The target is the septation protein SpoVG from an unclassified Candidatus Omnitrophota; the sequence shown may be one domain of it.

Target sequence: MLNFTVKRLYRFDGEGSLKAIADVAIGEEFLVKGFRVVEGKKGIFVSGPQQAGNDGKWYPTAYPLNDEIKKELEKVVMEAFGNGE

Starting antibody Fv, heavy and light chains, each numbered sequentially: VH: DVQLQESGPSLVKPSQTLSLTCSVTGDSRKKYPWSWIRKFPGNRLEYMGFVYYSGRARYNPSLKSRISITRDTSKNQYYLDLNSVTTEDTATYYCANGLGIYWGQGTLVTVSA VL: DIVLTQSPATLSVTPGNSVSLSCRASQSISFLLHWYQQKSHESPRLLIKYADTLNSGIPSRFSGSGSGTDFTLSINSVETEDFGMYFCQQFYNLLSTFGGGTKLEIK

Structure prediction before any mutation:
Amino acid sequence: MLNFTVKRLYRFDGEGSLKAIADVAIGEEFLVKGFRVVEGKKGIFVSGPQQAGNDGKWYPTAYPLNDEIKKELEKVVMEAFGNGE
Amino acid sequence: DVQLQESGPSLVKPSQTLSLTCSVTGDSRKKYPWSWIRKFPGNRLEYMGFVYYSGRARYNPSLKSRISITRDTSKNQYYLDLNSVTTEDTATYYCANGLGIYWGQGTLVTVSA
Amino acid sequence: DIVLTQSPATLSVTPGNSVSLSCRASQSISFLLHWYQQKSHESPRLLIKYADTLNSGIPSRFSGSGSGTDFTLSINSVETEDFGMYFCQQFYNLLSTFGGGTKLEIK
């Protein structure tokens, strides 16, 4: 199982849906920036880094390749969001 | 470690304002949102609201017109004011970090004539 | 509001036996659920974070499972110190809610 560590998290405490951005280290050796904590209409969730394509759609730039890793990555980000750091 | 301690009156009369203080010690560098939770007789827990480090707060809609949660970051203290109390506000009041990982020991507040 | 329904309300068990406690959410809450133990005259003690992550210092006989709407707290080989109240909490909404609790008592 890959090891994920949130190295930085910036909280937004305003009225918008974006509640945090986070930078996540993989194995303490590779940093991925731009994970987001978003308060949607149904509830709060984690979104990975994305960029707009020429078609106006958003495409992930770094993402987990299986659901087990996806869940673990999202938990690490949510834990940092809830606990500080 | 982070330690939380609630303080304030144990008895409040109906129609008055209940005011409680949460004092936080330990690793105060962390900028947690801080919340208040209460436990009614009969073991029902109610999340009352929270305050961000910036001072912006969000409240349980059932309490919205009566509740204020504030803070003084220089003292590392967080405050609950609940206006116009009734006997139905009798409960044990807890402060906690925003997702409930650290809890205070709780303080029983009785609302009685 | 997201309602959490805990069952059973009371669970009687002989020490040494294993038990499972249920928490059901009125809508999907993903993995955003904590489990707490609360003994008489004590504050709640966080047992399980994020549905299935054991909190630091909690005995390994406690485990959590589930995602979406159905969540389970399991206690293998219940010890006498485990009797008390157990609550689930969701924070899928930032103004979170708690379940009604399960009382674990000696049979």
């Amino acid at each position: 199982m890959l090891n994920f560590t949130v190295k930085r998290l910036y909280r937004f405490d305003g009225e918008g849906s974006l509640k945090a951005i986070a930078d996540v280290a993989i194995g303490e050796e590779f940093l991925v920036k731009g994970f987001r904590v978003v308060e949607g209409k149904k509830g709060i969730f984690v979104s990975g880094p994305q960029q707009a394509g020429n078609d106006g759609k958003w495409y992930p730039t770094a993402y987990p390749l299986n659901d087990e890793i996806k869940k673990e990555l999202e938990k690490v980000v949510m834990e940092a969001f809830g606990n500080g750091e | 470690d982070v330690q939380l301690q609630e303080s304030g009156p144990s008895l409040v009369k109906p129609s008055q304002t209940l005011s409680l203080t949460c004092s936080v010690t330990g690793d105060s560098r962390k900028k947690y949102p801080w919340s208040w939770i209460r436990k009614f007789p009969g073991n029902r827990l109610e999340y009352m609201g929270f305050v961000y480090y910036s001072g912006r707060a969000r409240y349980n809609p059932s309490l919205k017109s009566r509740i204020s949660i504030t803070r003084d970051t220089s003292k590392n203290q967080y405050y609950l004011d609940l206006n116009s109390v009734t006997t139905e506000d009798t409960a044990t009041y807890y402060c906690a970090n925003g997702l409930g990982i650290y809890w205070g020991q709780g303080t029983l507040v009785t609302v009685s004539a | 509001d997201i309602v959490l329904t805990q069952s059973p309300a009371t669970l009687s068990v002989t020490p040494g036996n294993s038990v499972s406690l249920s928490c059901r959410a009125s809508q999907s809450i993903s993995f955003l659920l904590h489990w707490y133990q609360q003994k008489s005259h004590e504050s709640p003690r966080l047992l399980i974070k994020y549905a299935d992550t054991l909190n630091s210092g909690i005995p390994s006989r406690f485990s959590g499972s589930g995602s979406g709407t159905d969540f389970t707290l399991s206690i293998n080989s219940v010890e006498t110190e485990d009797f008390g109240m157990y609550f689930c909490q969701q924070f899928y909404n930032l103004l979170s809610t708690f379940g009604g609790g399960t009382k674990l008592e000696i049979k």

Nothing here has been tested at the bench: the structures and the effects on binding are all model predictions.

## Heavy Y52->E / heavy S54->T / light Y92->F

With heavy Y52->E / heavy S54->T / light Y92->F, the predicted affinity of the binder for the target stays about where it was. The starting design therefore remains the baseline. In CDR-H2, heavy Y52 packs against target loop residue D13, whereas E52 has only a marginal contact with target K19. Heavy S54 hydrogen-bonds to D13; T54 touches the same residue without that bond. In CDR-L3, light F92 keeps the packing of Y92 on target K42, G43 and I44, along with the backbone pairing to I44. The likely reason F92 is tolerated is that it keeps the aromatic ring, which seems to matter more here than the hydroxyl.

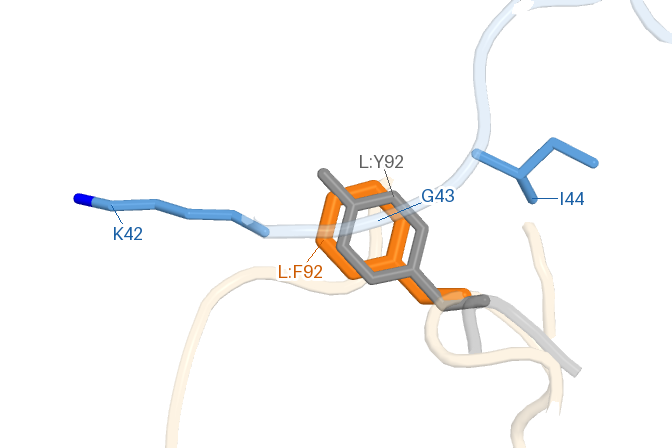
Light Y92->F beside target K42, G43 and I44, with the old side chain in gray, the new one in orange and the target's residues in blue. Each close-up shows one of several predicted models, with close polar atoms joined by dashes; the text follows the consensus of the predictions, so the two can differ.

## Light F31->E / light L94->V

Light F31->E / light L94->V is evaluated for its effect on binding to the target, and the predicted call is strongly unfavorable. The baseline is unchanged. In it, light F31 of CDR-L1 lies over the target helix at K71, E74 and K75, while light L94 of CDR-L3 packs on strand residues E39 and I44. The model finds no reliable placement for the mutant, so its new contacts cannot be read. A plausible reason is that E31 gives up the broad aromatic surface that covers the helix. The milder L94->V substitution is not tested separately, so its share is unknown.

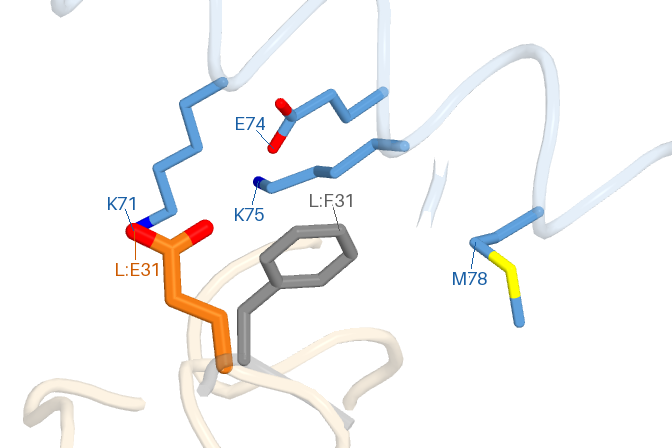
Light F31->E, laid onto the baseline's pose, with target K71, E74, K75 and M78.

## Light F31->L / light L94->E

The predicted affinity conferred by light F31->L / light L94->E trails that of the baseline by a wide margin, and the baseline stays. The same two light-chain positions change, but the charge now arrives at position 94. L31 remains hydrophobic but has no ring to lay across K71, E74 and K75. E94 replaces a greasy side chain next to target I44 and brings a negative charge close to target E39. That like-charge clash is a reasonable suspect, though the complex is not confidently modelled and the pair cannot be separated.

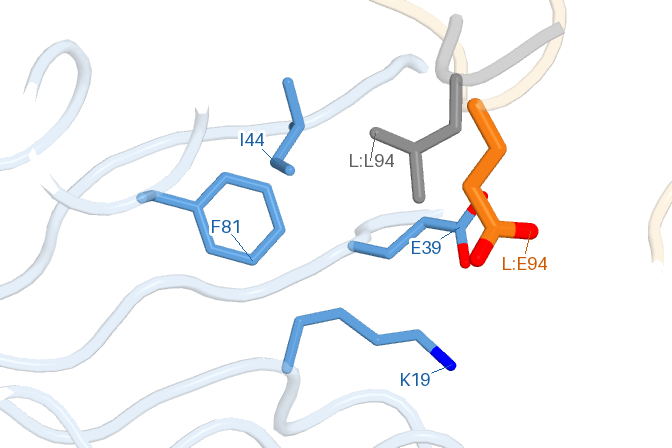
Light L94->E, laid onto the baseline's pose, with target K19, E39, I44 and F81.

## Heavy L99->R / light F31->S / light L32->A

With heavy L99->R / light F31->S / light L32->A, the predicted affinity of the binder for the target falls sharply. The baseline holds. Heavy L99, in CDR-H3, packs on target G82; light F31 covers K71, E74 and K75; light L32 packs on target M78. All three substitutions remove hydrophobic surface: R99 is charged, S31 is small and polar, and A32 is little more than a stub. This shared loss probably explains the drop, but the model offers no dependable pose to show which position matters most.

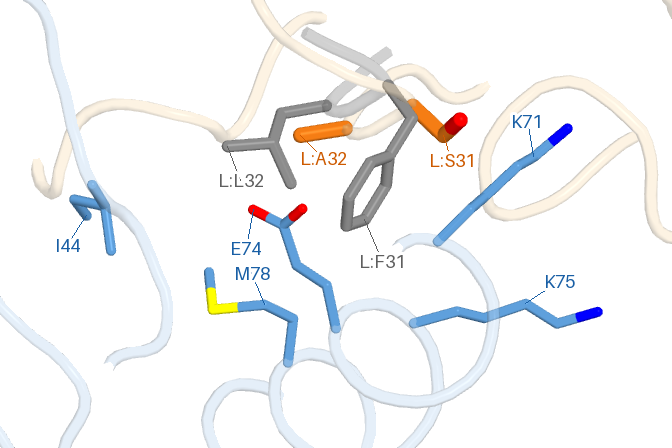
Light F31->S and light L32->A with target I44, K71, E74, K75 and M78.

## Light K49->R / light L94->Y

Light K49->R / light L94->Y is evaluated for its effect on binding to the target, and the predicted call is strongly unfavorable. The baseline is retained. Light K49, a framework residue, forms a salt bridge with target E79, and light L94 packs on E39 and I44. R49 keeps the positive charge, so charge loss cannot be the explanation. Y94 is much bulkier than leucine and may not fit beside I44, but this is only an inference: the mutant's binding position is unresolved, and either substitution could contribute.

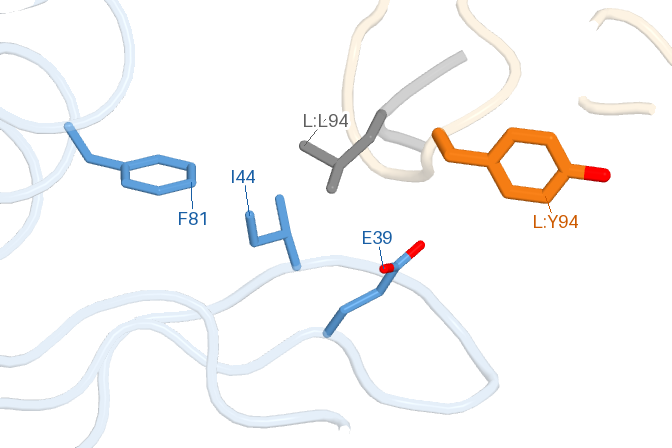
Light L94->Y with target E39, I44 and F81.

## Heavy Y32->L / light Y50->D

The predicted affinity conferred by heavy Y32->L / light Y50->D trails that of the baseline by a wide margin, so nothing is carried forward. Heavy Y32, in CDR-H1, packs on target N83 and G84 at the end of the helical segment. Light Y50, in CDR-L2, packs on helix residues K75, M78 and E79. Both substitutions discard an aromatic ring, and D50 also places a negative charge near target E79. Loss of the rings is the simplest reading, although no trustworthy pose emerges to confirm it.

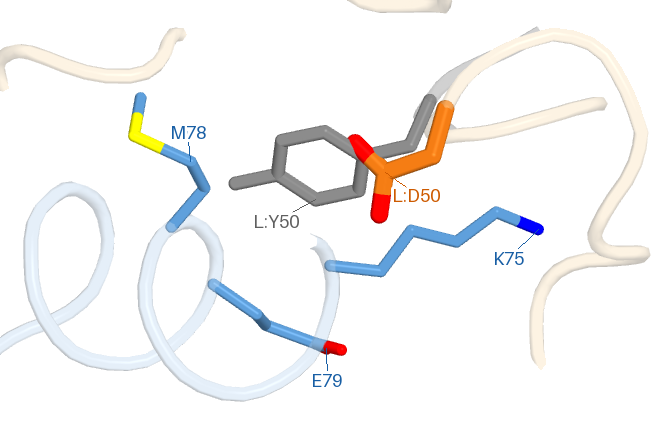
Light Y50->D, laid onto the baseline's pose, with target K75, M78 and E79.

## Heavy Y32->K / light Y50->K

With heavy Y32->K / light Y50->K, the predicted affinity of the binder for the target falls sharply, and the baseline does not move. The same two tyrosines are replaced, this time by long, positively charged side chains. K50 could in principle attract target E79, but it also sits near target K75, which repels it. Neither lysine restores the flat aromatic surface that tyrosine offers to N83 and G84 or to M78, and that is the likeliest common fault. The mutant's own contacts remain undefined.

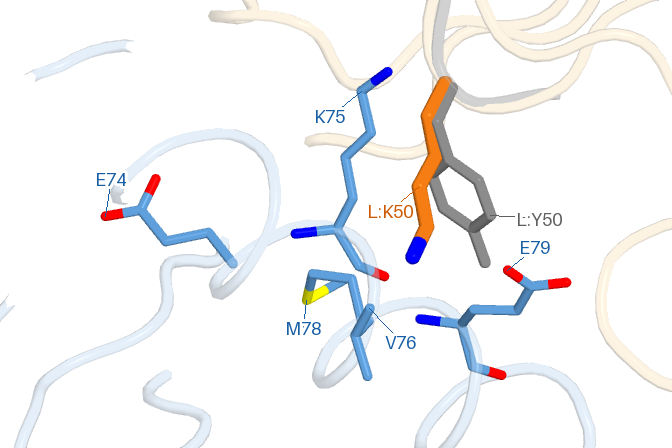
Light Y50->K, laid onto the baseline's pose, with target E74, K75, V76, M78 and E79.

## Light K49->N / light F91->M

Light K49->N / light F91->M is evaluated for its effect on binding to the target, and the predicted call is strongly unfavorable. The baseline stands. N49 is neutral, so it cannot form the salt bridge that light K49 makes with target E79. Light F91, in CDR-L3, has only a slight contact with target I44, leaving less to lose there. The missing charge is therefore a sensible explanation, but not an isolated one, and the model does not commit to a pose for the mutant.

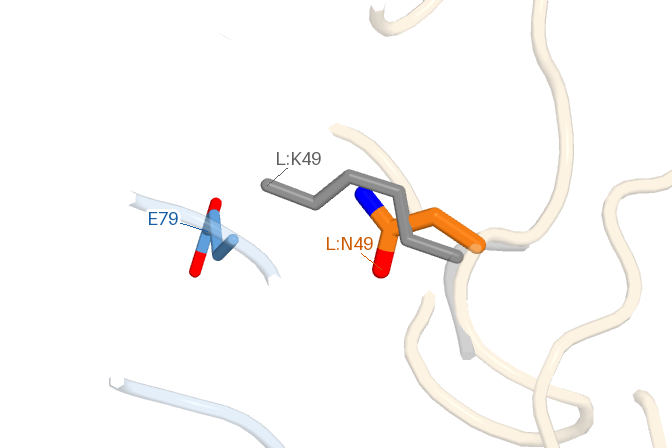
Light K49->N with target E79.

## Light Y50->V / light D52->W / light Y92->Q

The predicted affinity conferred by light Y50->V / light D52->W / light Y92->Q trails that of the baseline by a wide margin. The baseline is kept. Three contacts are at stake: light Y50 on K75, M78 and E79; light D52, whose negative charge bridges target K71 and K75; and light Y92 on K42, G43 and I44. V50 and Q92 lack aromatic rings, and W52 lacks the acid. Losing charge pairing and aromatic packing together probably accounts for the result, but with no credible pose the three effects cannot be divided.

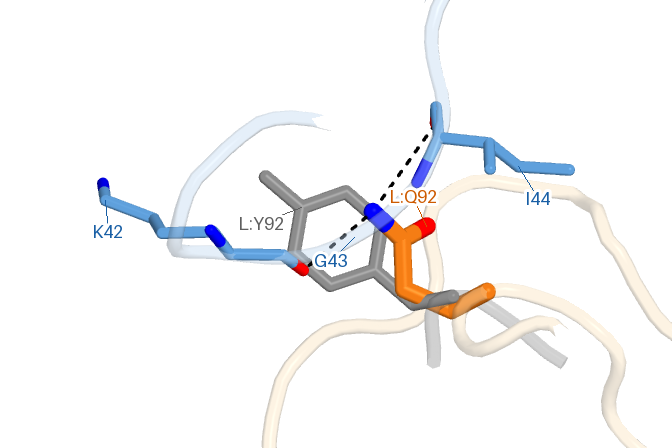
Light Y92->Q with target K42, G43 and I44.

## Heavy S54->Y / light Y92->F / light L94->T

With heavy S54->Y / light Y92->F / light L94->T, the predicted affinity of the binder for the target falls sharply, leaving the baseline in place. Light Y92->F also appears in the first mutant, where the prediction barely changes, so suspicion shifts to the other two substitutions. Y54 is far larger than the serine that hydrogen-bonds to target D13, and T94 is more polar than the leucine that packs on E39 and I44. Either could disturb the fit; the contacts cannot decide, because the mutant is not confidently placed.

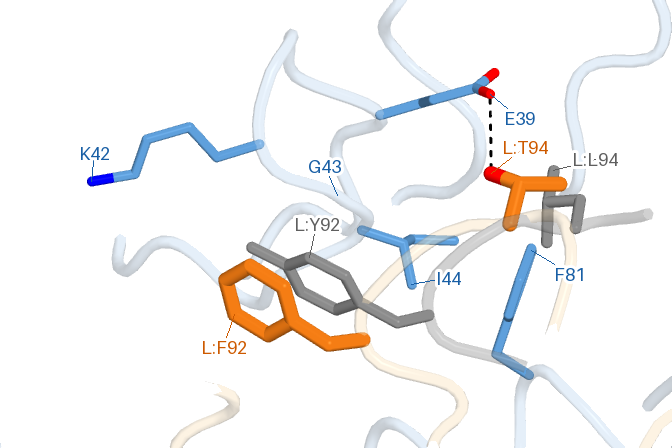
Light Y92->F and light L94->T with target E39, K42, G43, I44 and F81.

## Heavy Y32->T / heavy S54->Y / light D52->W

Heavy Y32->T / heavy S54->Y / light D52->W is evaluated for its effect on binding to the target, and the predicted call is strongly unfavorable. The starting design is still the baseline. T32 is too small to replace the tyrosine ring over target N83 and G84. Y54 puts bulk where serine reaches D13, and W52 removes the acid that pairs with K71 and K75. The lost charge pairing is a likely contributor, but three substitutions act at once and the model gives no firm view of the altered interface.

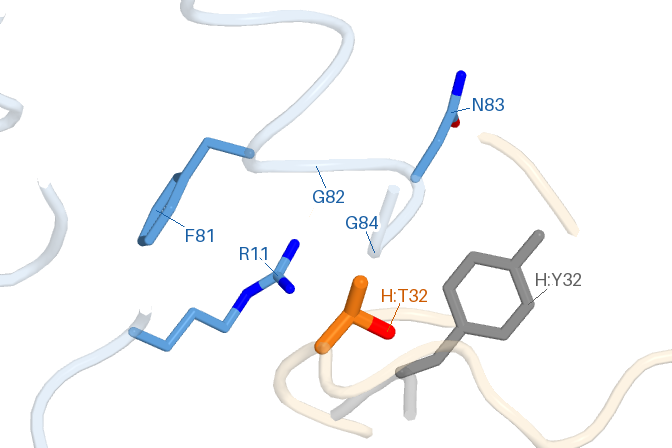
Heavy Y32->T with target R11, F81, G82, N83 and G84.

## Heavy K30->R / heavy L99->F

The predicted affinity conferred by heavy K30->R / heavy L99->F exceeds that of the baseline, and this mutant becomes the new baseline. In CDR-H3, L99 packs on target G82 alone; F99 packs on both F81 and G82 and adds a backbone-to-backbone hydrogen bond with G82. In CDR-H1, K30 has a faint contact with N83, and R30 has no steady one. Nearby, heavy P33 now packs on target R11 and light F91 on I44 and F81, while heavy Y32 loses its packing on N83 and G84. The larger aromatic surface of F99 against F81 probably helps, though the pair is not separated.

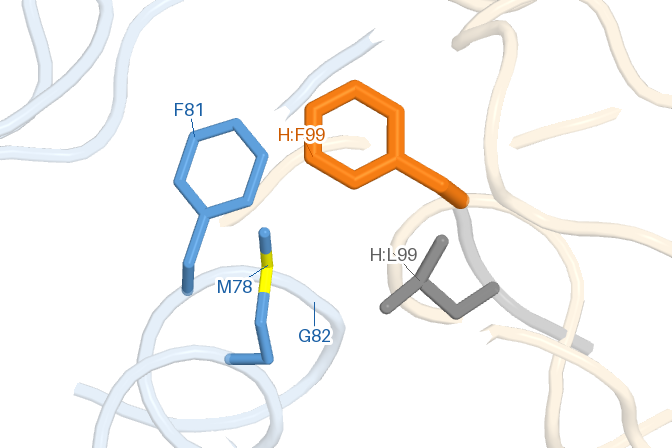
Heavy L99->F with target M78, F81 and G82.

## Heavy P33->F / heavy I101->R

With heavy P33->F / heavy I101->R, the predicted affinity of the binder for the target rises, and both substitutions join the baseline. In CDR-H1, P33 packs on target R11, while F33 moves to target F81. In CDR-H3, I101 packs on N83; R101 keeps that packing, adds a hydrogen bond from its own backbone to N83 and forms a salt bridge with target E85. Heavy Y32 regains N83 and G84, although the light chain gives up some contacts, including Q27's hydrogen bond to the backbone of K42. Opposite charges at R101 and E85 offer one likely reason for the gain, but F33 may share in it.

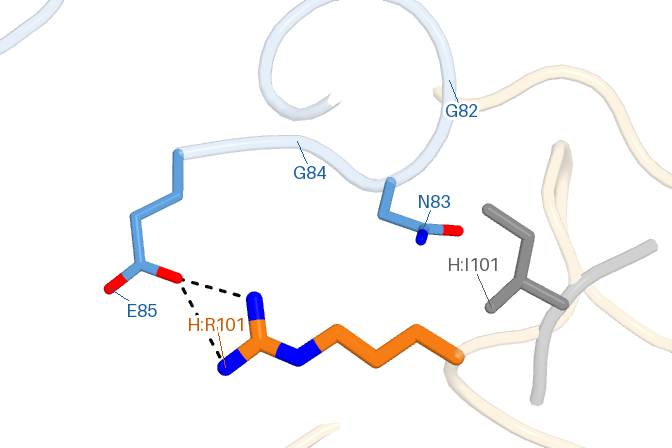
Heavy I101->R with target G82, N83, G84 and E85.

## Heavy K31->F / heavy Y32->H / light F91->L

Heavy K31->F / heavy Y32->H / light F91->L is evaluated for its effect on binding to the target, and the predicted call is favorable. This mutant becomes the baseline. Within CDR-H1 the roles shift: F31 takes over the packing on target N83 and G84 that Y32 provides before, while H32 turns to R11 and F81 and its side chain hydrogen-bonds to the backbone of F12. K31 previously has only a weak contact with R11. Light L91, like F91, has little contact with I44. Replacing a positive charge near R11 with an aromatic ring plausibly helps, but the three substitutions are not tested apart.

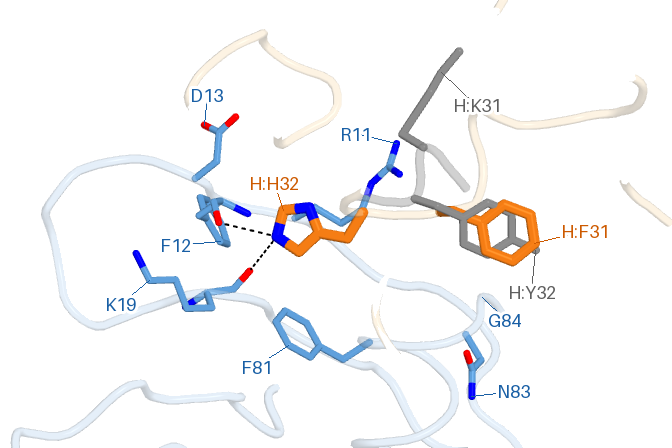
Heavy Y32->H and heavy K31->F with target R11, F12, D13, K19, F81, N83 and G84.

## Heavy R101->W / light T53->S / light Y92->I

The predicted affinity conferred by heavy R101->W / light T53->S / light Y92->I trails that of the baseline, which stays as it is. W101 packs on target E79 and N83 but loses the backbone hydrogen bond R101 makes to N83. Light S53 keeps T53's hydrogen bond to K75. Light I92 keeps G43 and the backbone pairing to I44 but drops K42. Elsewhere, heavy H32 loses its bond to F12, F33 its packing on F81, and N97 its bond to the backbone of G82. The lost hydrogen bonds probably contribute, with no single substitution identified as the cause.

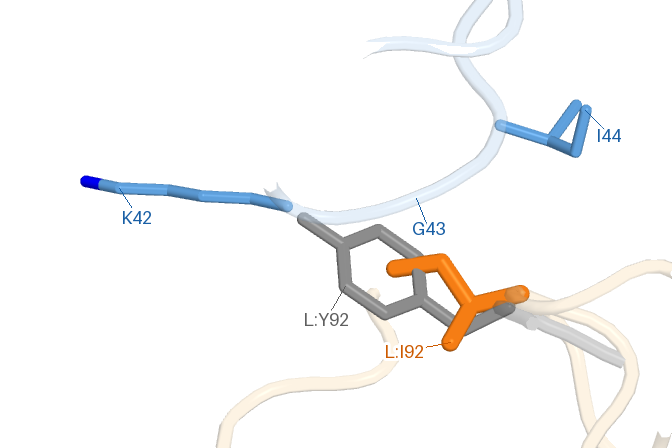
Light Y92->I with target K42, G43 and I44.

## Final design

The best design overall is the mutant that adds heavy K31->F / heavy Y32->H / light F91->L. It also carries heavy K30->R, P33->F, L99->F and I101->R, and is predicted to bind far better than the starting design.

Final sequence: VH: DVQLQESGPSLVKPSQTLSLTCSVTGDSRRFHFWSWIRKFPGNRLEYMGFVYYSGRARYNPSLKSRISITRDTSKNQYYLDLNSVTTEDTATYYCANGFGRYWGQGTLVTVSA VL: DIVLTQSPATLSVTPGNSVSLSCRASQSISFLLHWYQQKSHESPRLLIKYADTLNSGIPSRFSGSGSGTDFTLSINSVETEDFGMYFCQQLYNLLSTFGGGTKLEIK

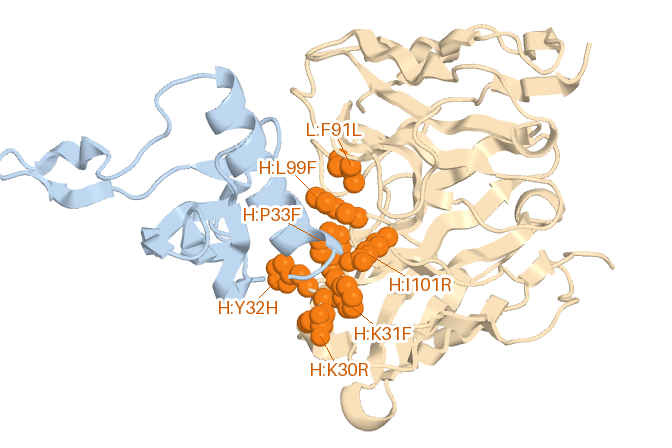
The whole final complex, with the target in pale blue, the binder in pale orange and the side chains that differ from the start as orange spheres.

## What this target wants from a binder

The predictions favor an aromatic heavy-chain surface around target F81 to G84. F99 and F33 suit F81, F31 covers N83 and G84, and H32 reaches R11, F81 and F12. At heavy 32, the non-aromatic L, K and T all appear in mutants that fare far worse. R101 is favored over I or W in the combinations tried, although its salt bridge to E85 is absent from the final model, where its contacts are with N83.

On the light chain, the predictions favor keeping F31 and Y50 as aromatic cover for the K71 to E79 helix, L32 as a hydrophobic contact with I44 and M78, K49 opposite E79, and D52 opposite K71 and K75. L94 suits I44; V, T, E and Y there all accompany large losses. Position 92 appears to want an aromatic ring, with F close to equivalent to Y.

At heavy 54, a small residue that can reach D13 looks safer than tyrosine. The main things to avoid are charge or polarity in the hydrophobic contacts, and loss of the acid at light 52. Because every mutant combines substitutions, these remain position-by-position inferences, not isolated effects.